# Side-chain replacements in a minibinder against CtsR

The target is a CtsR family transcriptional regulator from a Bacillota bacterium.

Target sequence: MASLADLIESYIKQQLRRSENQAIAISRAQLAELFSCVPSQINYVLTTRFTMERGYMIESRRGGGGYIRIVRVDKSDRPRMAEQLLLEIGDEISESQAEQFLASFRELGVLSDKQKRVIRALLQRETAQIGQGRARLRASLLRSLVILIMQCNNENEV

Starting binder sequence: NERRERVLDALREYLERVRRNGADSDETIEKLREAQKAALLGILFDDDMADDVEEVLEEFRRQ

Computed backbone of the complex, before any changes:
Amino acid sequence: MASLADLIESYIKQQLRRSENQAIAISRAQLAELFSCVPSQINYVLTTRFTMERGYMIESRRGGGGYIRIVRVDKSDRPRMAEQLLLEIGDEISESQAEQFLASFRELGVLSDKQKRVIRALLQRETAQIGQGRARLRASLLRSLVILIMQCNNENEV
Amino acid sequence: NERRERVLDALREYLERVRRNGADSDETIEKLREAQKAALLGILFDDDMADDVEEVLEEFRRQ
Repeated sequence: MASLADLIESYIKQQLRRSENQAIAISRAQLAELFSCVPSQINYVLTTRFTMERGYMIESRRGGGGYIRIVRVDKSDRPRMAEQLLLEIGDEISESQAEQFLASFRELGVLSDKQKRVIRALLQRETAQIGQGRARLRASLLRSLVILIMQCNNENEV
Repeated sequence: NERRERVLDALREYLERVRRNGADSDETIEKLREAQKAALLGILFDDDMADDVEEVLEEFRRQ
């Protein structure tokens, strides 16, 4: 049975598909009113379903009455997408965020099921004995993944 | 082949070192990063290497 979050996600995706410029602008309040829900539910959907890893960018305007702009990142903007992914990974990343990253790359077809599985295991083996350095090692590996994929894509497209 | 075996051996060595002693120095963490990056390159571009890396990780997990 479809959840409220699934309905909100579907609505936003539909609006993006109908958009000429792969972008929509709408307020969190308007979305909450449309779905008869609390604003925290809208924030949940935005932060979990419309992530940079999934090919979306969210822009918030201060003083704009809670308006947001949701943008689908075009595949022709891959170098900019890679730069934004590196910034999102940063210097440390949680295990949950890393898993979302790998799942997104699998969904986009960048990684095979086997590649995803082995990379996940590689990230996990740093685990039980490395308390403080764990998140840093994880981020370093994921940044290397993005760079290697970007180098391969550039070679293939030129 | 020698290059593949060197990467796999390095991964085994540094994972085992981390298990025994923990990641108690920047030098140990950096060596593990280097082994992981080499393994990642293999996973992306060599399907047989991906299988080998998975086997090393399974051996390590079982110990």

Every structure and outcome here comes from computation, so the rankings reflect predicted interfaces and not measured affinities.

## R61A

The starting design is the first baseline. Its R61, in helix 3, lies against target R125 despite their shared positive charge. With alanine there, the variant is expected to be a much weaker binder, and it cannot be placed reliably on the target. The long side chain may contribute more through contact than it costs in repulsion.

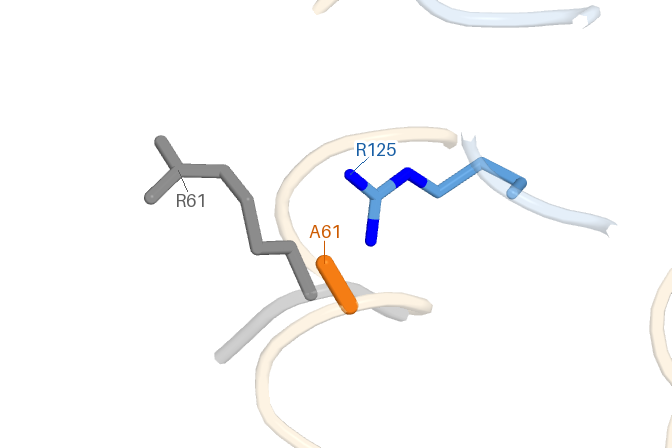
R61A near target R125, overlaid on the baseline pose, with the old side chain gray, the new one orange and target residues blue. Throughout, dashed lines are the polar contacts of just the one model drawn; the discussion ignores those that don't recur across predictions.

## A50I

Binder A50, in helix 3, only grazes target V118. Its replacement by isoleucine is expected to reduce affinity sharply. No dependable binding mode emerges, and the alanine's slight contact does not explain why.

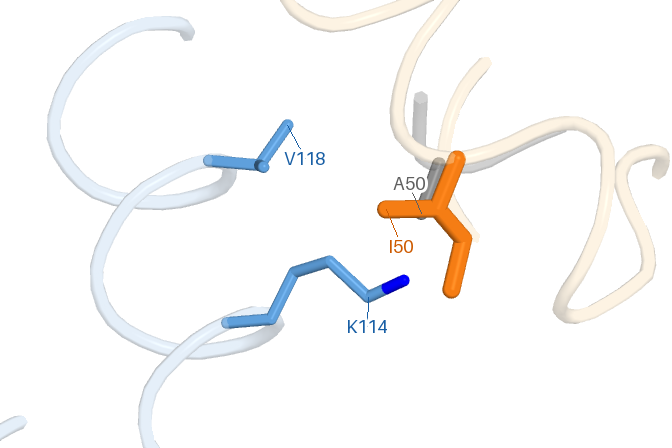
A50I overlaid on the baseline pose, with target K114 and V118.

## A23G, D24N and A50I

A50I now comes with two replacements in a binder loop, where A23 touches target I130 and D24 has no lasting partner. The variant is far inferior by the score, and its position on the target is uncertain. A50I alone has a similar effect, so little can be learned about the loop.

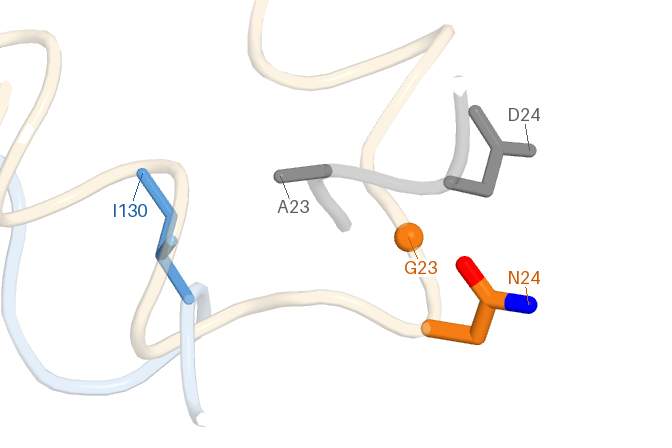
A23G and D24N overlaid on the baseline pose, with target I130.

## L40A, L57A and R61K

Binder L40, in helix 2, nestles among target I119, L141, S144, L145 and L148. In helix 3, L57 meets target A121, L122 and R125, and R61 also meets R125. Two alanines and a lysine in their places are expected to make a much weaker binder, without a well-defined complex. Shortening both leucines probably removes much buried hydrophobic surface, although the replacements cannot be judged separately.

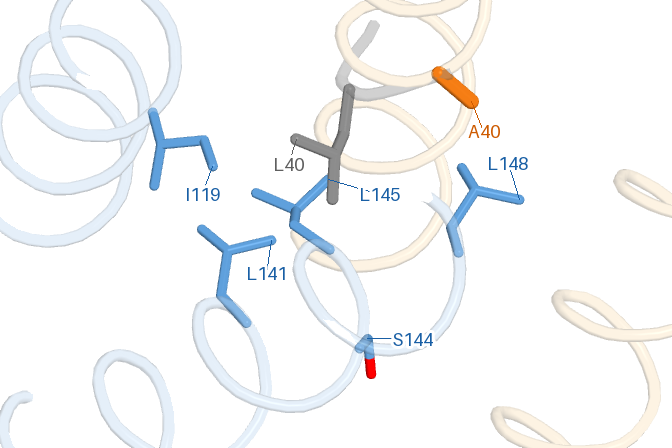
L40A with target I119, L141, S144, L145 and L148.

## L41A

In helix 2, binder L41 rests against target L148. Alanine here is expected to reduce affinity greatly, and the model finds no convincing placement. Since nothing else changes, this leucine appears important, plausibly because a methyl group cannot cover the same hydrophobic surface.

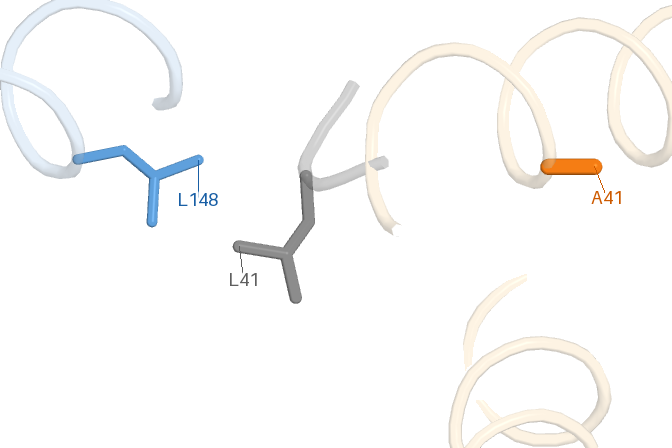
L41A overlaid on the baseline pose, with target L148.

## L11M, Q36F and L41V

Binder L11 in helix 1 and Q36 in helix 2 both touch target L122, while L41 touches target L148. By the score, the triple replacement is far inferior, and the binding mode is unresolved. Valine may reach L148 poorly, but the flexible methionine or bulky phenylalanine could equally disturb the fit around L122.

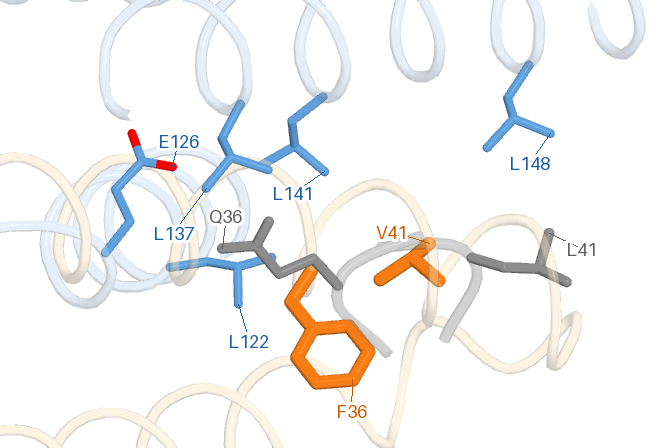
Q36F and L41V overlaid on the baseline pose, with target L122, E126, L137, L141 and L148.

## R33E

Binder R33, in helix 2, lies along target L137. Reversing its charge is expected to enhance affinity, and this variant becomes the baseline.

E33 keeps the L137 contact and adds a hydrogen bond to target S140. Glutamate seems to suit this mixed site, offering methylene groups to the leucine and a carboxylate to the serine hydroxyl. Binder L40 also changes neighbors, gaining target L122 and losing S144 and L148.

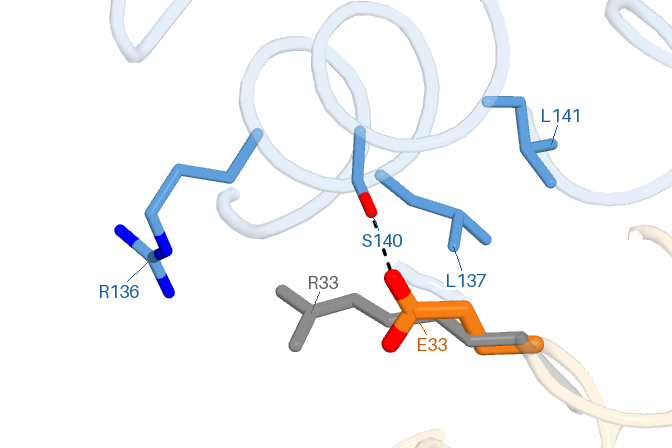
R33E with target R136, L137, S140 and L141.

## V18R, L41R and R61A

These replacements span all three binder helices: V18 contacts target Q129, L41 contacts target L148, and R61 contacts target R125. The variant is expected to be a much weaker binder.

R18 forms a salt bridge with target E126, R41 still reaches L148, and binder L44 gains target I149. However, A61 scarcely meets R125, binder A23 and I29 lose target I130, and binder D47 loses its bridge to target K114. The new ion pair evidently cannot offset the rest, which includes a replacement already unfavorable alone, R61A.

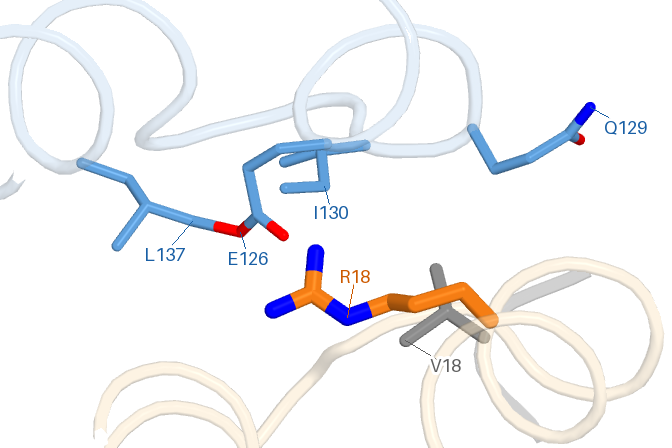
V18R with target E126, Q129, I130 and L137, the baseline binder overlaid on the variant's pose.

## R19A, L44F and L57I

Binder R19, in helix 1, touches target Q129. L44, in helix 2, meets target L145 and L148 and makes a backbone hydrogen bond with target Q115, while L57 lies against target A121 and L122. Together the replacements are expected to reduce affinity substantially.

F44 reaches additional target residues, L111 and I149, but the hydrogen bond disappears. A19 only brushes the target, and I57 keeps its neighbors. Elsewhere, binder E33 and L40 gain contacts, while I29, Q36 and K37 lose contact with target I130, L122 and S144, respectively. The larger ring may shift helix 2, though its effect is not isolated.

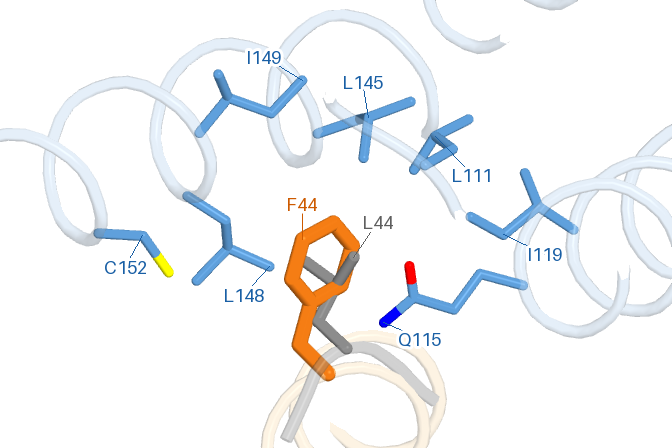
L44F with target L111, Q115, I119, L145, L148, I149 and C152.

## E33W

Binder E33 touches target L137 and hydrogen-bonds to target S140. Tryptophan makes the variant far inferior by the score and leaves its docking uncertain. The rigid indole cannot accept a hydrogen bond as the carboxylate does, and it may fit poorly where arginine and glutamate can flex.

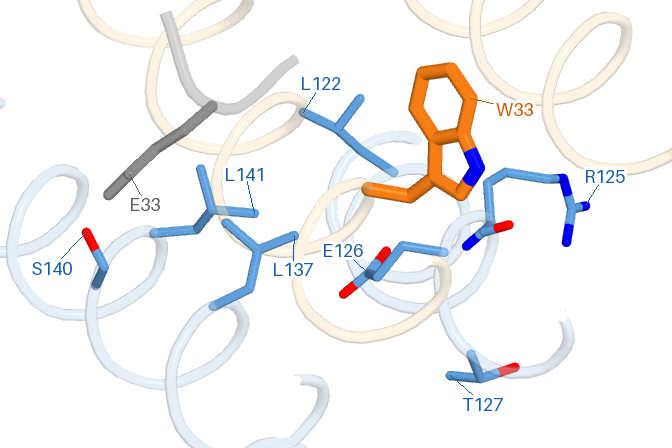
E33W overlaid on the baseline pose, with nearby target residues including L137, S140 and L141.

## V7I, A23G and R61E

Binder V7, in helix 1, has no persistent target contact, whereas A23 touches target I130 and R61 touches target R125. Affinity is expected to stay about the same, and the baseline is retained.

I7 remains out of contact, G23 loses I130, and E61 still lies against R125. Removing the like-charge pairing brings no net gain in this combination. Set beside R61A, this suggests that reach matters more than charge at binder position 61.

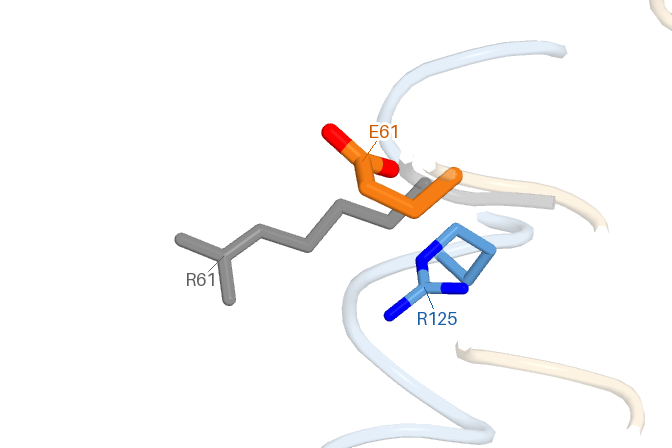
R61E with target R125.

## N1S, A23G and F45R

The binder's terminal N1 has no regular partner, A23 touches target I130, and F45 in helix 2 lies against target C152. This variant is expected to be a stronger binder, and all three replacements enter the baseline.

R45 preserves the C152 contact and adds a salt bridge with target E155. S1 makes no lasting contact, and G23 only skims target Q129 and I130. The bridge is the likeliest source of the gain, since arginine combines an aliphatic stem with a charged tip, but F45R is not tested alone.

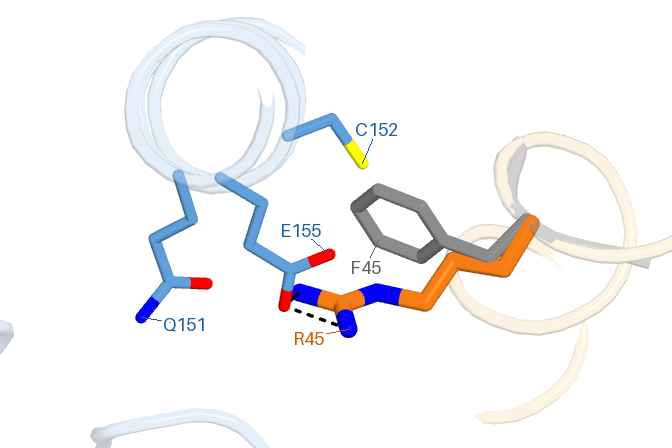
F45R with target Q151, C152 and E155, the baseline binder overlaid on the variant's pose.

## D26P, L40I and A50I

In helix 2, binder D26 has no stable target contact, and L40 sits among target I119, L122, L141 and L145. Binder A50 lightly touches target K114 and V118. The variant is about level with the baseline by the score and is not adopted.

P26 stays clear of the target. I40 retains only L122 and L145, while I50 settles against target K114, Q115 and V118, so losses and gains may cancel. Isoleucine at position 50 is tolerated here, unlike in the starting design, so its effect appears to depend on context.

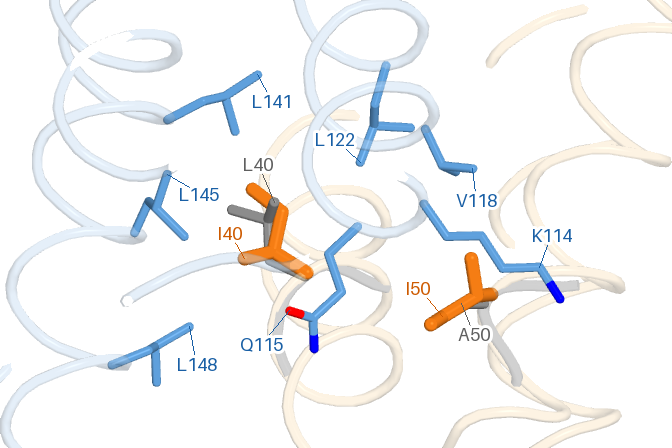
L40I and A50I with target K114, Q115, V118, L122, L141, L145 and L148.

## K37E, D51P and F60H

Binder K37, in helix 2, hydrogen-bonds to target S140 and S144 and touches target L141, close to the like charge of the target's own R61. In helix 3, D51 bridges to target K114 and F60 touches target E126. The combination is expected to reduce affinity severely, and no reliable complex results. Lost polar contacts may contribute, as may proline, which removes a backbone hydrogen-bond donor from helix 3.

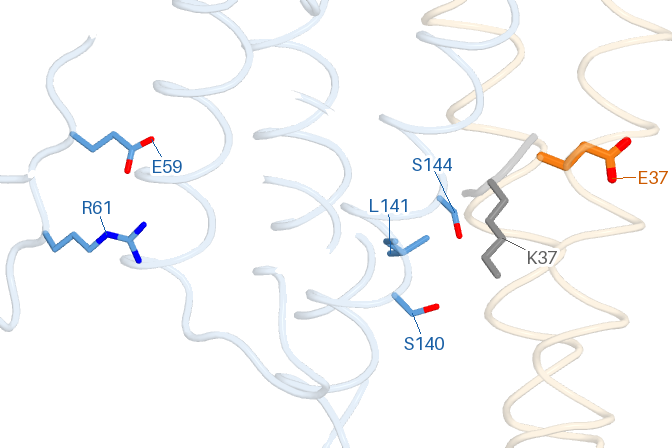
K37E with target E59, R61, S140, L141 and S144.

## L41K, R45S and L57I

Binder L41 contacts target N21 and L148, R45 engages target C152 and E155, and L57 meets target A121, L122 and E126. A much weaker binder is expected from these replacements, with no clear placement. Lysine brings charge to a hydrophobic contact, and serine cannot form the salt bridge. Either could be responsible, as could the altered branching at position 57.

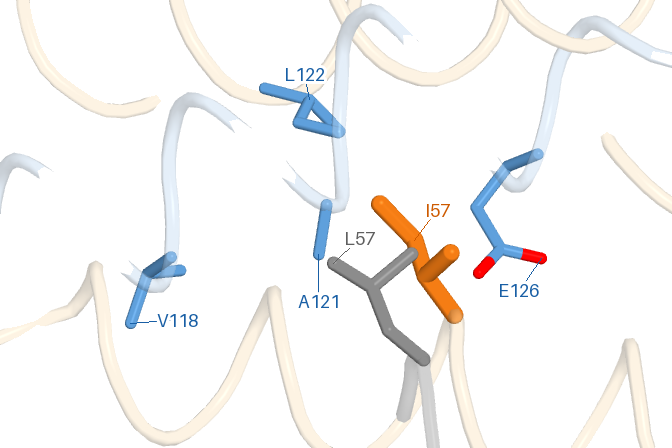
L57I overlaid on the baseline pose, with target V118, A121, L122 and E126.

## L41Y, E54K and R61F

Alongside the contacts of binder L41 with target L148 and binder R61 with target R125, this variant alters E54 in helix 3, which bridges to target R117 and touches V118. It is far inferior by the score, and its pose is undetermined. Lysine would turn the attraction to R117 into repulsion, though the two aromatic rings may also fit poorly.

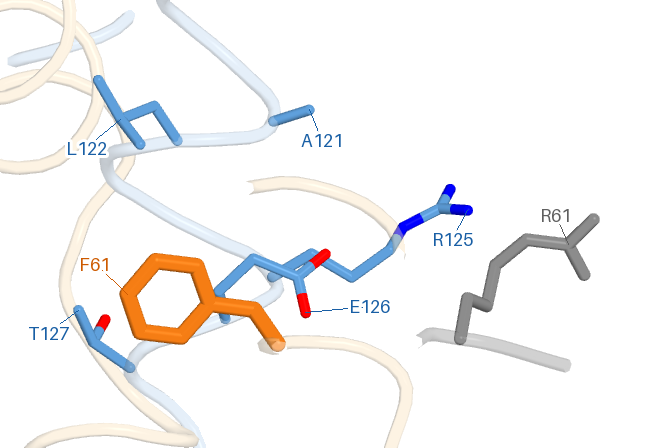
R61F overlaid on the baseline pose, with target A121, L122, R125, E126 and T127.

## R45P

Binder R45 lies against target C152 and pairs with target E155. Proline is expected to reduce affinity drastically, leaving no trustworthy binding mode. It cannot make the salt bridge and may distort the end of helix 2, beside binder I43 and L44, whose backbone hydrogen bonds engage target Q115.

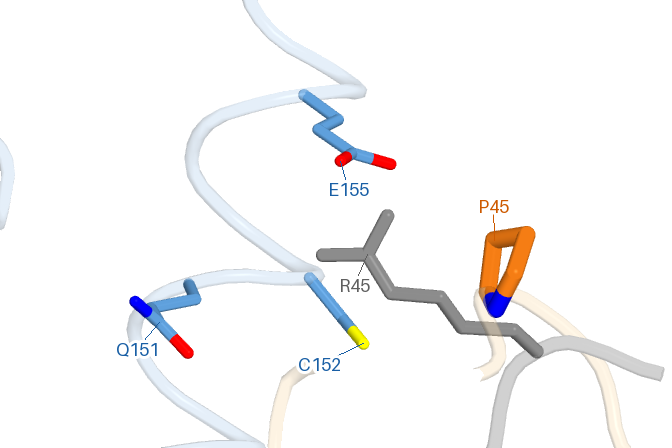
R45P overlaid on the baseline pose, with target Q151, C152 and E155.

## R3E, L40I and L41A

In helix 1, binder R3 forms a salt bridge with target E20. Binder L40 occupies the hydrophobic patch around target L122 and L145, and L41 meets target N21 and L148. The variant is expected to be a far weaker binder and cannot be docked with confidence. L41A could suffice, given its earlier result, and placing glutamate opposite E20 may add to the penalty.

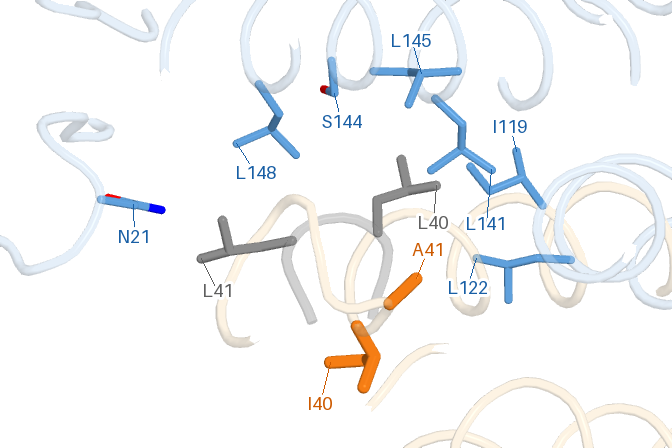
L40I and L41A overlaid on the baseline pose, with target N21, I119, L122, L141, S144, L145 and L148.

## Q36F, L40V and L44W

All three positions lie in helix 2. Binder Q36 hydrogen-bonds to the backbone of target L122 and touches L141, L40 fills the neighboring patch, and L44 contacts target Q115, L145, L148, I149 and C152. The score places this variant far below the baseline, with no settled pose. Phenylalanine lacks the hydrogen-bonding amide, valine may leave a gap, and tryptophan may crowd its site, but their shares are unknown.

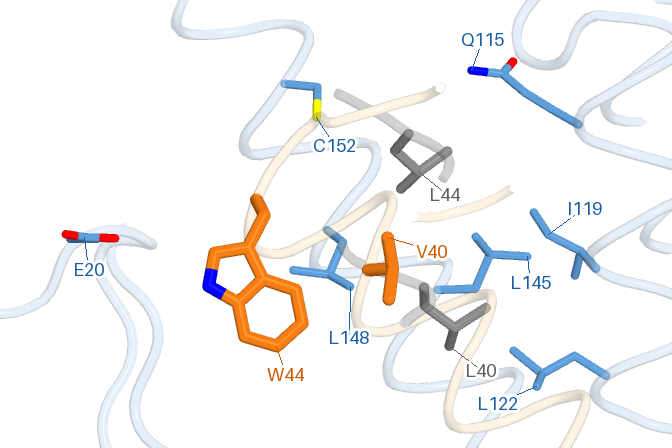
L44W and L40V overlaid on the baseline pose, with nearby target residues including Q115, L122, L145 and L148.

## The resulting design

The best design carries N1S, A23G, R33E and F45R. It is far superior to the start by the score, and its interface is predicted with confidence.

Final binder sequence: SERRERVLDALREYLERVRRNGGDSDETIEKLEEAQKAALLGILRDDDMADDVEEVLEEFRRQ

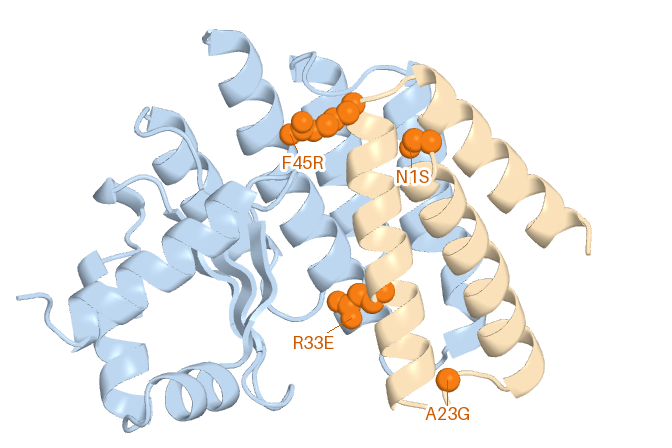
The final complex, with the target pale blue, the binder pale orange and side chains that differ from the start as orange spheres.

## What the predictions favor

The predictions favor an aliphatic core, in which binder L11, L40, L41, I43, L44, V53 and L57 cover target V118, I119, L122, L141, L145 and L148. The evidence is most direct for L41, where alanine alone is costly and no variant lacking the leucine matches its baseline. Isoleucine at position 40 is tolerated in one combination.

Around this core, the favored side chains match polar partners. Binder E33 and K37 hydrogen-bond to target S140, and binder Q36 to the backbone of target L122. Binder R3 and R45 pair with target E20 and E155, while binder D47, D51 and E54 face target K114 and R117. Only for E33 is a gain isolated. Binder position 61 appears to need a long, flexible side chain against target R125, of either charge.

The predictions argue against alanine at binder positions 41 and 61, tryptophan at 33 and proline at 45. Less directly, they discourage shrinking the core leucines, exchanging them for aromatic or charged residues, and reversing the charges of existing salt bridges.